Target, the DNA mimic protein DMP19 C-terminal domain-containing protein from Variovorax: MPNIEDFSSLSTEELVQALSISLYEPPLNRLRETLASRPEVFRVLTLVLDFDTEVSMSGILGFLENSTGQWLSETIEAFDLISANETAGILRRVHQAMNRHGITPTTLRSEVNAGTLYDVVSFGELHGAKSQAMSREVMQIAGDLYVGNPGSQEEPWRLLYEYVEPRRQQLLDVLSQI

Starting minibinder: MGSLADLFYKKAARKASEGNENELKKDIKKIYELYEKTKDEKDKEKLKKALDKFFEKFPEYYEKYKKLQ

Co-folded model of the target and the binder:
Amino acid sequence: MPNIEDFSSLSTEELVQALSISLYEPPLNRLRETLASRPEVFRVLTLVLDFDTEVSMSGILGFLENSTGQWLSETIEAFDLISANETAGILRRVHQAMNRHGITPTTLRSEVNAGTLYDVVSFGELHGAKSQAMSREVMQIAGDLYVGNPGSQEEPWRLLYEYVEPRRQQLLDVLSQI
Amino acid sequence: MGSLADLFYKKAARKASEGNENELKKDIKKIYELYEKTKDEKDKEKLKKALDKFFEKFPEYYEKYKKLQ
């Protein structure tokens, strides 16, 4: 189990890289239970890491239909706060498209939770026709969206490190509460 | 960000941390299916290591899910 003194000796980049694993494991994973009330730096870090993991694994539609989608508004704010304006802008357009179709993350989660199959199903097989129409627009907006791709001029990982650096003591204080 | 196996591990660990057992079960089944379908031995070993790590960190799920294989 890492302790706070081990984290305090890392560079900011090393700290974020270590937390990209440690925040998913006991005991630090318990901090997620109160994510909304945690200091901004902890919430921003967690939401960017969750977005990256889910989008890399399952794309934007996966991000929206999993528990990560419940945090869409806060995830957009997180990218704004680190100055990743291209990513935040694209996600804002996704949110607007969902609203135009009357689809919320809660709607998508209810459809996922009502599923009875053990096997992986496509978005179209799991969700109804209204959600499928929304999904086509979302794929046009954000089908290629991800974090850390060298094809983009935006560098969200560098922006995250720069955001965390002046806030690192506040982040370490949060970690010590476990 | 790392390999597919690393991404699977983090996704499963998040769901375990959130108590999303039904979704976690689906993810574990998917990784078993990927393990069976994957022909590259290095990729199979990475998937096995990700599963082993998950059960090491979340041992309460080992008995529940070892038989989904």
């Amino acid at each position: 189990m890492p302790n706070i003194e081990d984290f305090s000796s890392l560079s900011t980049e090393e700290l974020v890289q270590a937390l990209s694993i440690s925040l998913y494991e006991p005991p630090l994973n318990r901090l997620r239970e109160t994510l909304a009330s945690r200091p901004e730096v902890f919430r921003v870090l967690t939401l960017v890491l969750d977005f990256d993991t889910e989008v890399s694994m399952s794309g934007i539609l996966g991000f929206l239909e999993n528990s990560t989608g419940q945090w869409l508004s806060e995830t957009i704010e997180a990218f704004d706060l680190i100055s990743a304006n291209e990513t935040a802008g694209i996600l804002r357009r996704v949110h607007q498209a969902m609203n135009r179709h009357g689809i919320t993350p809660t709607t998508l989660r209810s459809e996922v939770n009502a599923g009875t199959l053990y096997d992986v199903v496509s978005f179209g097989e799991l969700h109804g026709a209204k959600s499928q129409a929304m999904s086509r627009e979302v794929m046009q907006i954000a089908g290629d969206l991800y974090v850390g791709n060298p094809g983009s001029q935006e560098e969200p990982w560098r922006l995250l490190y720069e955001y965390v650096e002046p806030r690192r003591q506040q982040l370490l204080d949060v970690l010590s509460q476990i | 960000m790392g390999s597919l196996a690393d991404l699977f591990y983090k996704k499963a660990a998040r769901k375990a941390s959130e108590g999303n057992e039904n979704e976690l079960k689906k993810d574990i089944k998917k990784i078993y299916e990927l393990y069976e379908k994957t022909k590259d031995e290095k990729d199979k070993e990475k998937l096995k290591k990700a599963l082993d790590k998950f059960f090491e960190k979340f041992p309460e799920y080992y008995e529940k899910y070892k038989k989904l294989q």

All structures and outcomes here are model predictions, untested by experiment.

## Design 1

In silico, the K29R/F58I variant's affinity fell far below that of the starting design. In binder helix 2, R29 traded packing on target Y118 for a hydrogen bond to the target L117 backbone. In a binder loop, I58 lost the phenylalanine's packing on target P26. Helix 1 contacts also shifted, leaving no single identifiable cause.

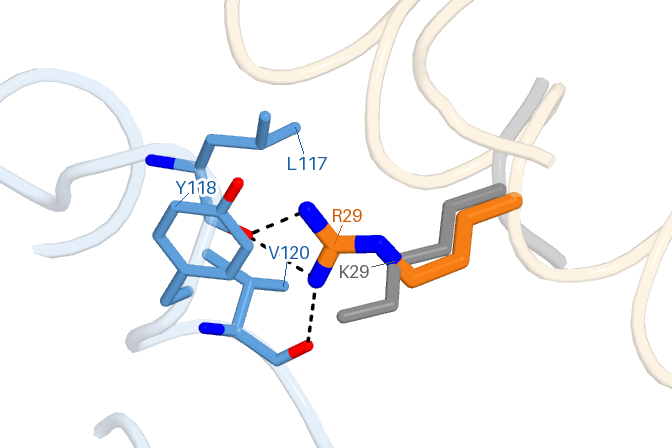
K29R near target L117, Y118 and V120, with the old binder laid onto the new pose (old side chain gray, new orange, target blue). These views use one predicted model apiece and draw its polar contacts as dashes; a bond that most other predictions lack is treated as absent in the text.

## Design 2

Given D6E, the variant was expected to bind more tightly than the starting design. In helix 1, the aspartate had made no steady contact, whereas glutamate packed on target I21, probably thanks to its extra methylene. Binder K10 also gained hydrogen bonds to target T53 and the S20 backbone. This design became the current lead.

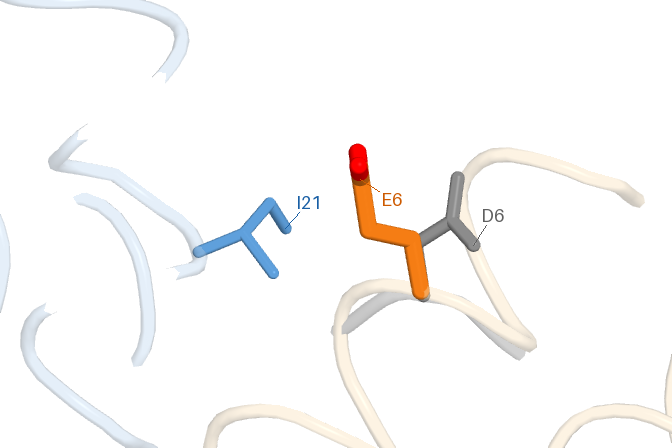
D6E beside target I21.

## Design 3

The combination L7N/A13F/E18Y/E23S was predicted to bind far more loosely than the current lead. No reliable pose emerged. Previously, binder L7 had packed on target T53, S56 and M57, and binder A13 on target Y24. The binder's E18 had hydrogen-bonded to target S67, and its E23 had paired with target R109. A polar residue at 7 or crowding at 13 could have hurt, but neither was isolated.

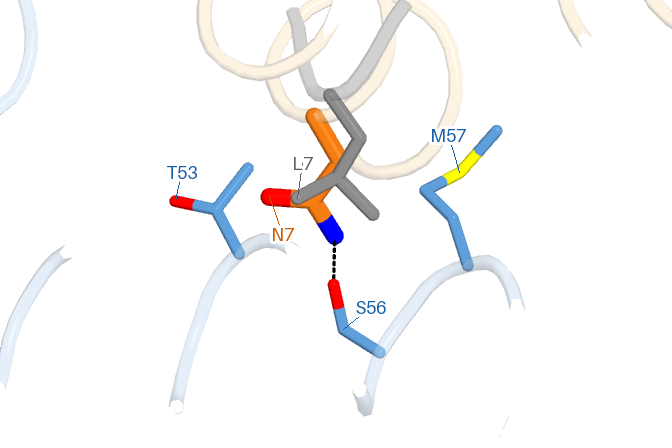
L7N with target T53, S56 and M57.

## Design 4

The R14M/E18Q/N22V/K57E mutant was classed as strongly reducing predicted affinity. Binder M14 packed on target Y24, D50 and T68 but lost the arginine's salt bridge to target E54. In helix 3, K57E replaced a salt bridge to target E25 with like charges in close proximity. Binder Q18 kept the bond to target S67, and position 22 still made no steady contact. The lost charge pairs were plausible causes.

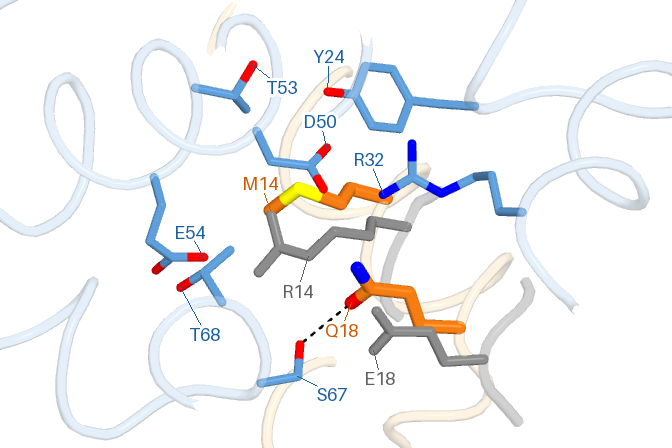
R14M and E18Q near target Y24, D50, E54, S67 and T68.

## Design 5

The modelled affinity conferred by S3R/K26Q exceeded that of the current lead. Where serine had made no steady contact, binder R3 formed a salt bridge with target D52 and a hydrogen bond to target S56. In helix 2, Q26 replaced a glancing lysine, packing on target L117 and hydrogen-bonding to the L117 and Y118 backbone. Either could have helped, and both were carried forward in the new lead.

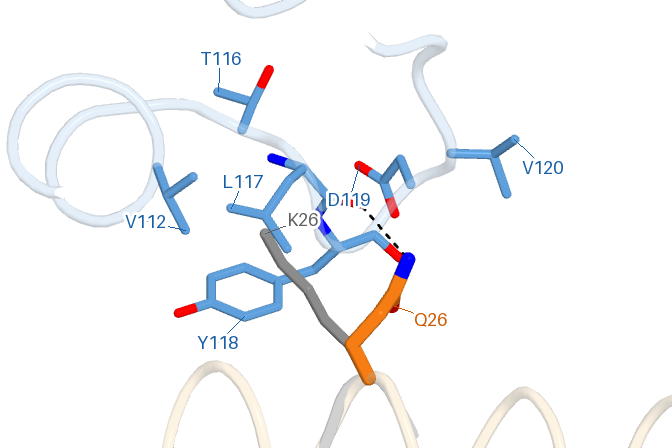
K26Q beside target V112, T116, L117 and Y118.

## Design 6

In silico, K10V lowered affinity relative to the current lead. In helix 1, valine still packed on target Y24 and T53, but lost the lysine's packing on target I21 and its hydrogen bonds to T53 and the S20 backbone. A short, uncharged side chain apparently served this site less well.

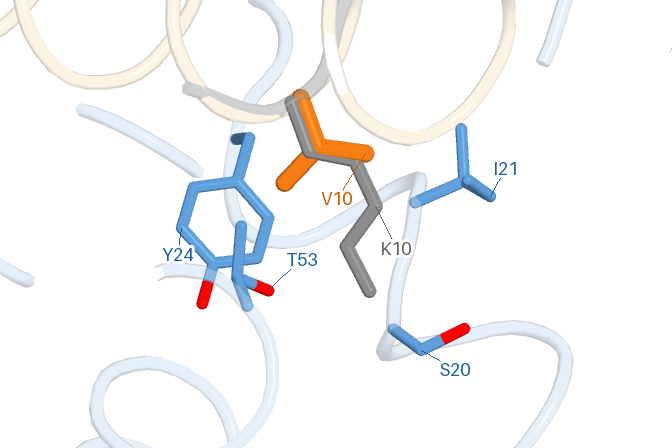
K10V among target S20, I21, Y24 and T53.

## Design 7

With K10Q, the variant was expected to fall far short of the current lead in binding. Yet glutamine kept the hydrogen bonds to target S20 and T53 and the packing on I21 and Y24, losing only the packing on T53. Together with valine, this suggested that positive charge mattered here, although the contacts did not explain why glutamine fared worse.

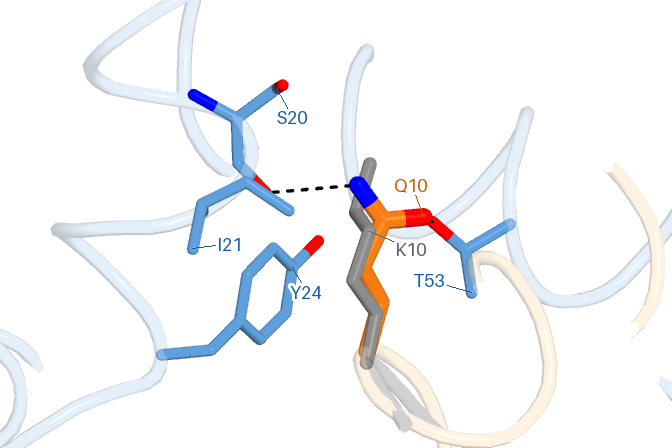
K10Q among target S20, I21, Y24 and T53.

## Design 8

R3E/K15R/N20G/K29E was flagged as probably much looser than the current lead. Binder E3 lost the arginine's links to target D52 and S56, plausibly because an acid is unwelcome near aspartate. Binder R15 kept a hydrogen bond to target N66 and added one to Y118, while binder positions 20 and 29 lost only marginal contacts. The individual effects could not be separated.

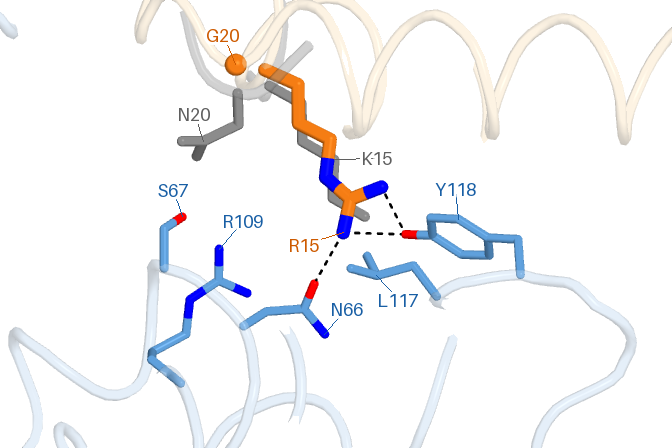
K15R and N20G near target N66, S67, R109 and Y118.

## Design 9

The R14L mutant was predicted to be affinity-reducing. In helix 1, leucine preserved the packing on target Y24 and R32 and removed a positive charge from beside R32, but gave up the salt bridge to target E54. As with methionine earlier, hydrophobic packing seemed a poor substitute for that pairing.

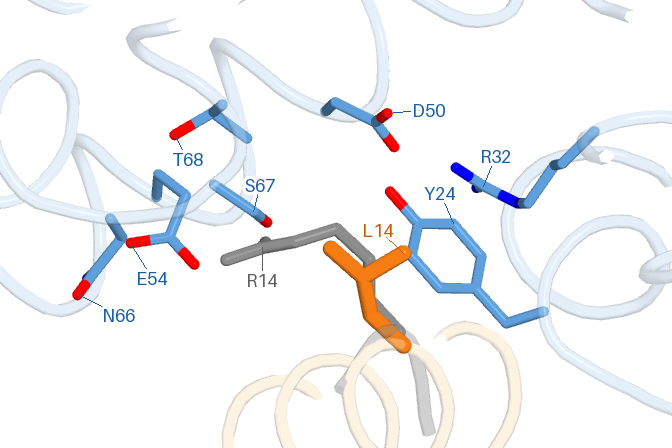
R14L near target Y24, R32 and E54.

## Design 10

The computed affinity of L7A/Y9R/S17D/E23D trailed far behind that of the current lead. The model could not place this binder reliably. The mutations truncated binder L7, replaced the binder's partners for target E25 (Y9) and N29 (S17), and shortened the acid that had reached target R109. Any of these could have contributed.

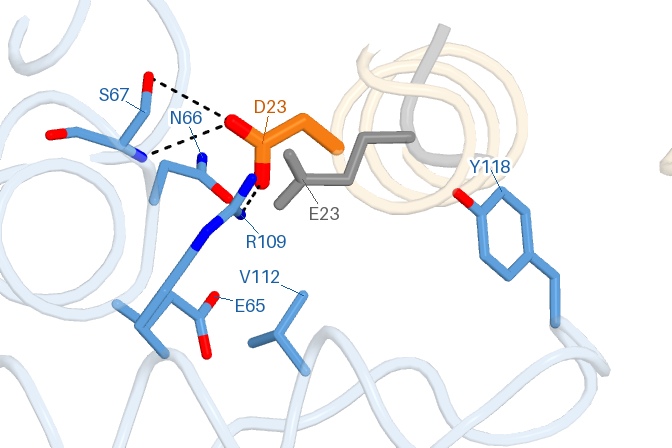
E23D near target N66, S67, R109 and V112.

## Design 11

In silico, the R3E/S17T/K53D/K57L variant's affinity declined relative to the current lead. Binder E3 again lost target D52 and S56. Both helix 3 salt bridges to target E25 disappeared, although binder L57 packed on target E25 and P26. Binder T17 retained the hydrogen bond to target N29 and added packing on R32. The added packing apparently did not offset the lost charge pairs.

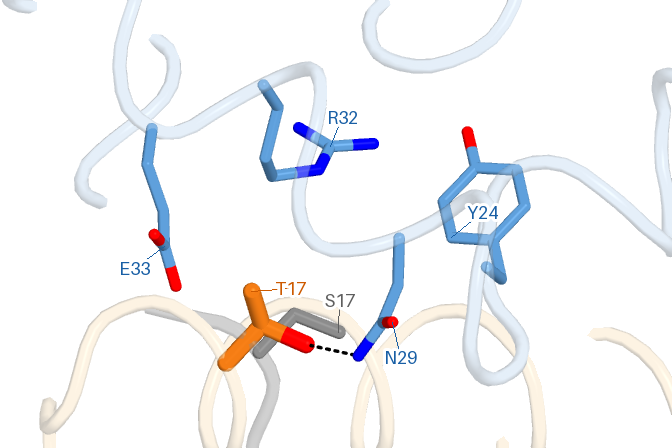
S17T near target Y24, N29, R32 and E33.

## Design 12

Given E6L/R14Q/E18T/E23S, the variant was expected to bind far more weakly than the current lead. Its pose was too uncertain to yield contacts. The binder lost the charges that had paired with target E54 and R109, and its partners for target I21 and S67 changed too, so the cause remained unresolved.

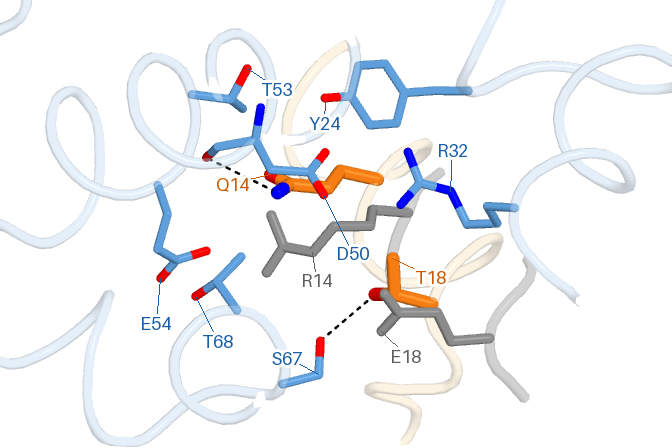
R14Q and E18T near target Y24, R32, E54 and S67.

## Design 13

K10V/K25E was predicted to bind more loosely than the current lead. Binder V10 again packed only on target Y24 and T53, without the lysine's hydrogen bonds. Position 25 in helix 2 made no steady contact before or after. The outcome resembled K10V alone, pointing to valine as the likely cause.

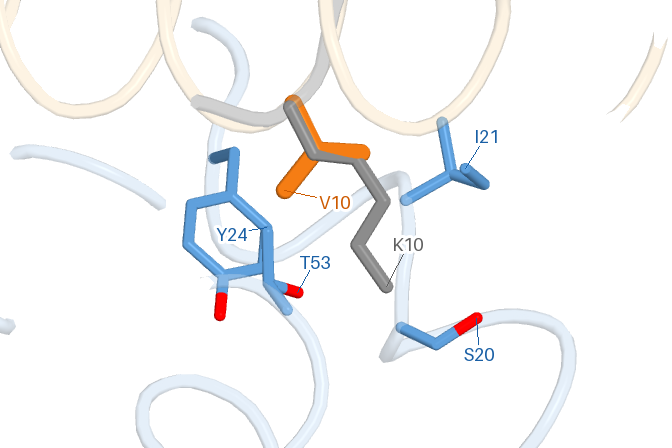
K10V with target S20, I21, Y24 and T53.

## Design 14

The Q26F mutant was predicted to be affinity-neutral, and the current lead was retained. Phenylalanine packed on target Y118, replacing the glutamine's backbone hydrogen bonds and packing on L117. Either aromatic packing compensated or this helix 2 position contributed little.

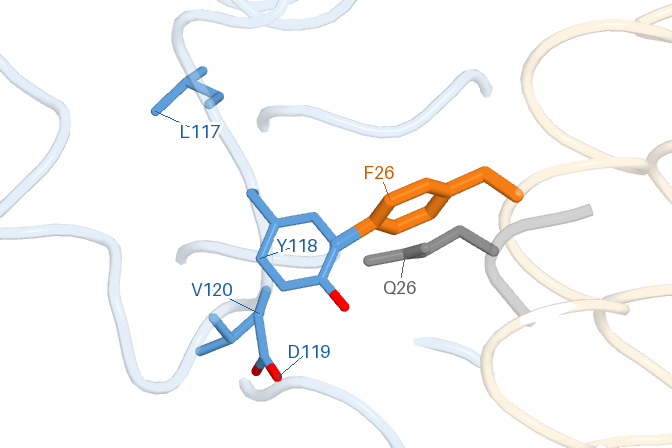
Q26F beside target L117 and Y118.

## Design 15

The modelled affinity conferred by K10F/K11R/N20K/F58Y lagged far behind that of the current lead. No dependable pose was found. Removing the charge at binder position 10 fitted the earlier losses there. However, the binder's partners for target E54 (K11) and P26 (F58) also changed, as did its peripheral N20, so phenylalanine could not be singled out.

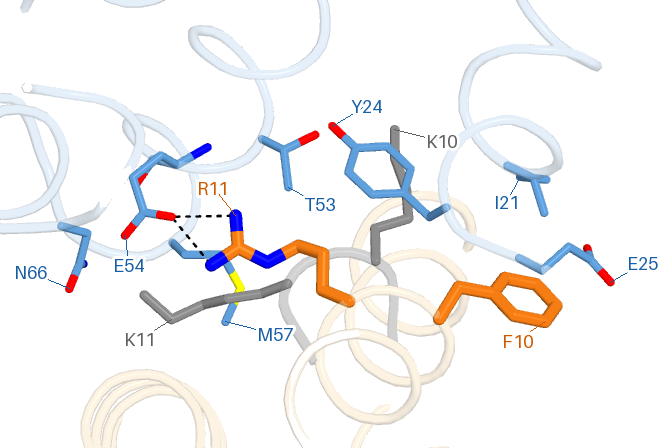
K11R and K10F near target I21, Y24, T53, E54 and M57.

## Design 16

In silico, the K10R/K11R/K25E/Y35E variant's affinity improved over the current lead. Binder R10 gained a salt bridge to target D52 and kept the hydrogen bond to T53, while packing on S20 and Y24. Binder R11 preserved the lysine's salt bridge to target E54, packing on M57 and hydrogen bond to S58. Positions 25 and 35 in helix 2 still made no steady contact. The new salt bridge was a plausible but unisolated explanation, and all four mutations were kept.

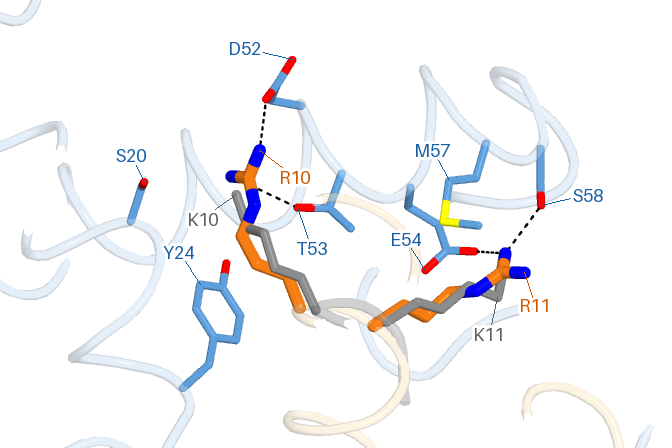
K10R and K11R with target S20, Y24, D52, T53, E54, M57 and S58.

## What the predictions favor

Design 16 was the best overall, predicted to bind far better than the start through a confidently modelled interface. It carried S3R, D6E, K10R, K11R, K25E, K26Q and Y35E.

Final sequence: MGRLAELFYRRAARKASEGNENELEQDIKKIYELEEKTKDEKDKEKLKKALDKFFEKFPEYYEKYKKLQ

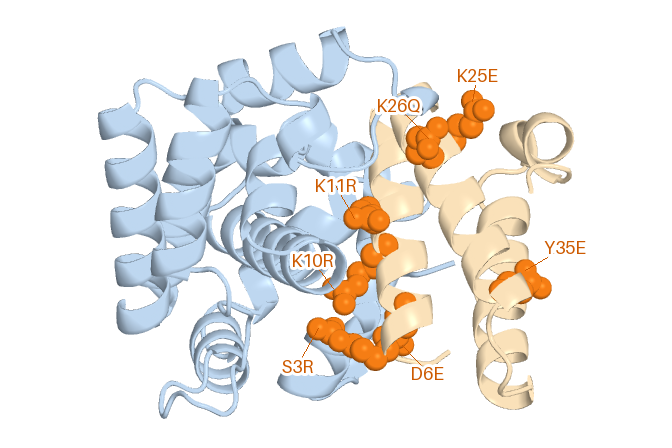
The final complex, with the target pale blue, the binder pale orange and side chains changed from the start as orange spheres.

Binder helix 1 carried most of the interface. The predictions favor long, positive side chains at binder positions 3 and 10 for target D52, and at 11 and 14 for target E54. Single mutations supported this at 10 and 14, and favored glutamate over aspartate at 6, against target I21.

Other preferences rest on contacts and combined mutations. They favor leucine at binder position 7 against target T53, S56 and M57, a small residue at 13 against target Y24, and hydrogen-bonding side chains at 9, 17 and 18 for target E25, N29 and S67. Beyond helix 1, they favor glutamate at 23 for target R109, lysines at 53 and 57 for target E25, and phenylalanine at 58 on target P26. Binder position 26 accepted either glutamine or phenylalanine.

The models argue against neutral replacements at binder positions 10 and 14, even those that preserve packing or hydrogen bonds, and, less directly, against acids at 3, 53 and 57, which face acidic target residues.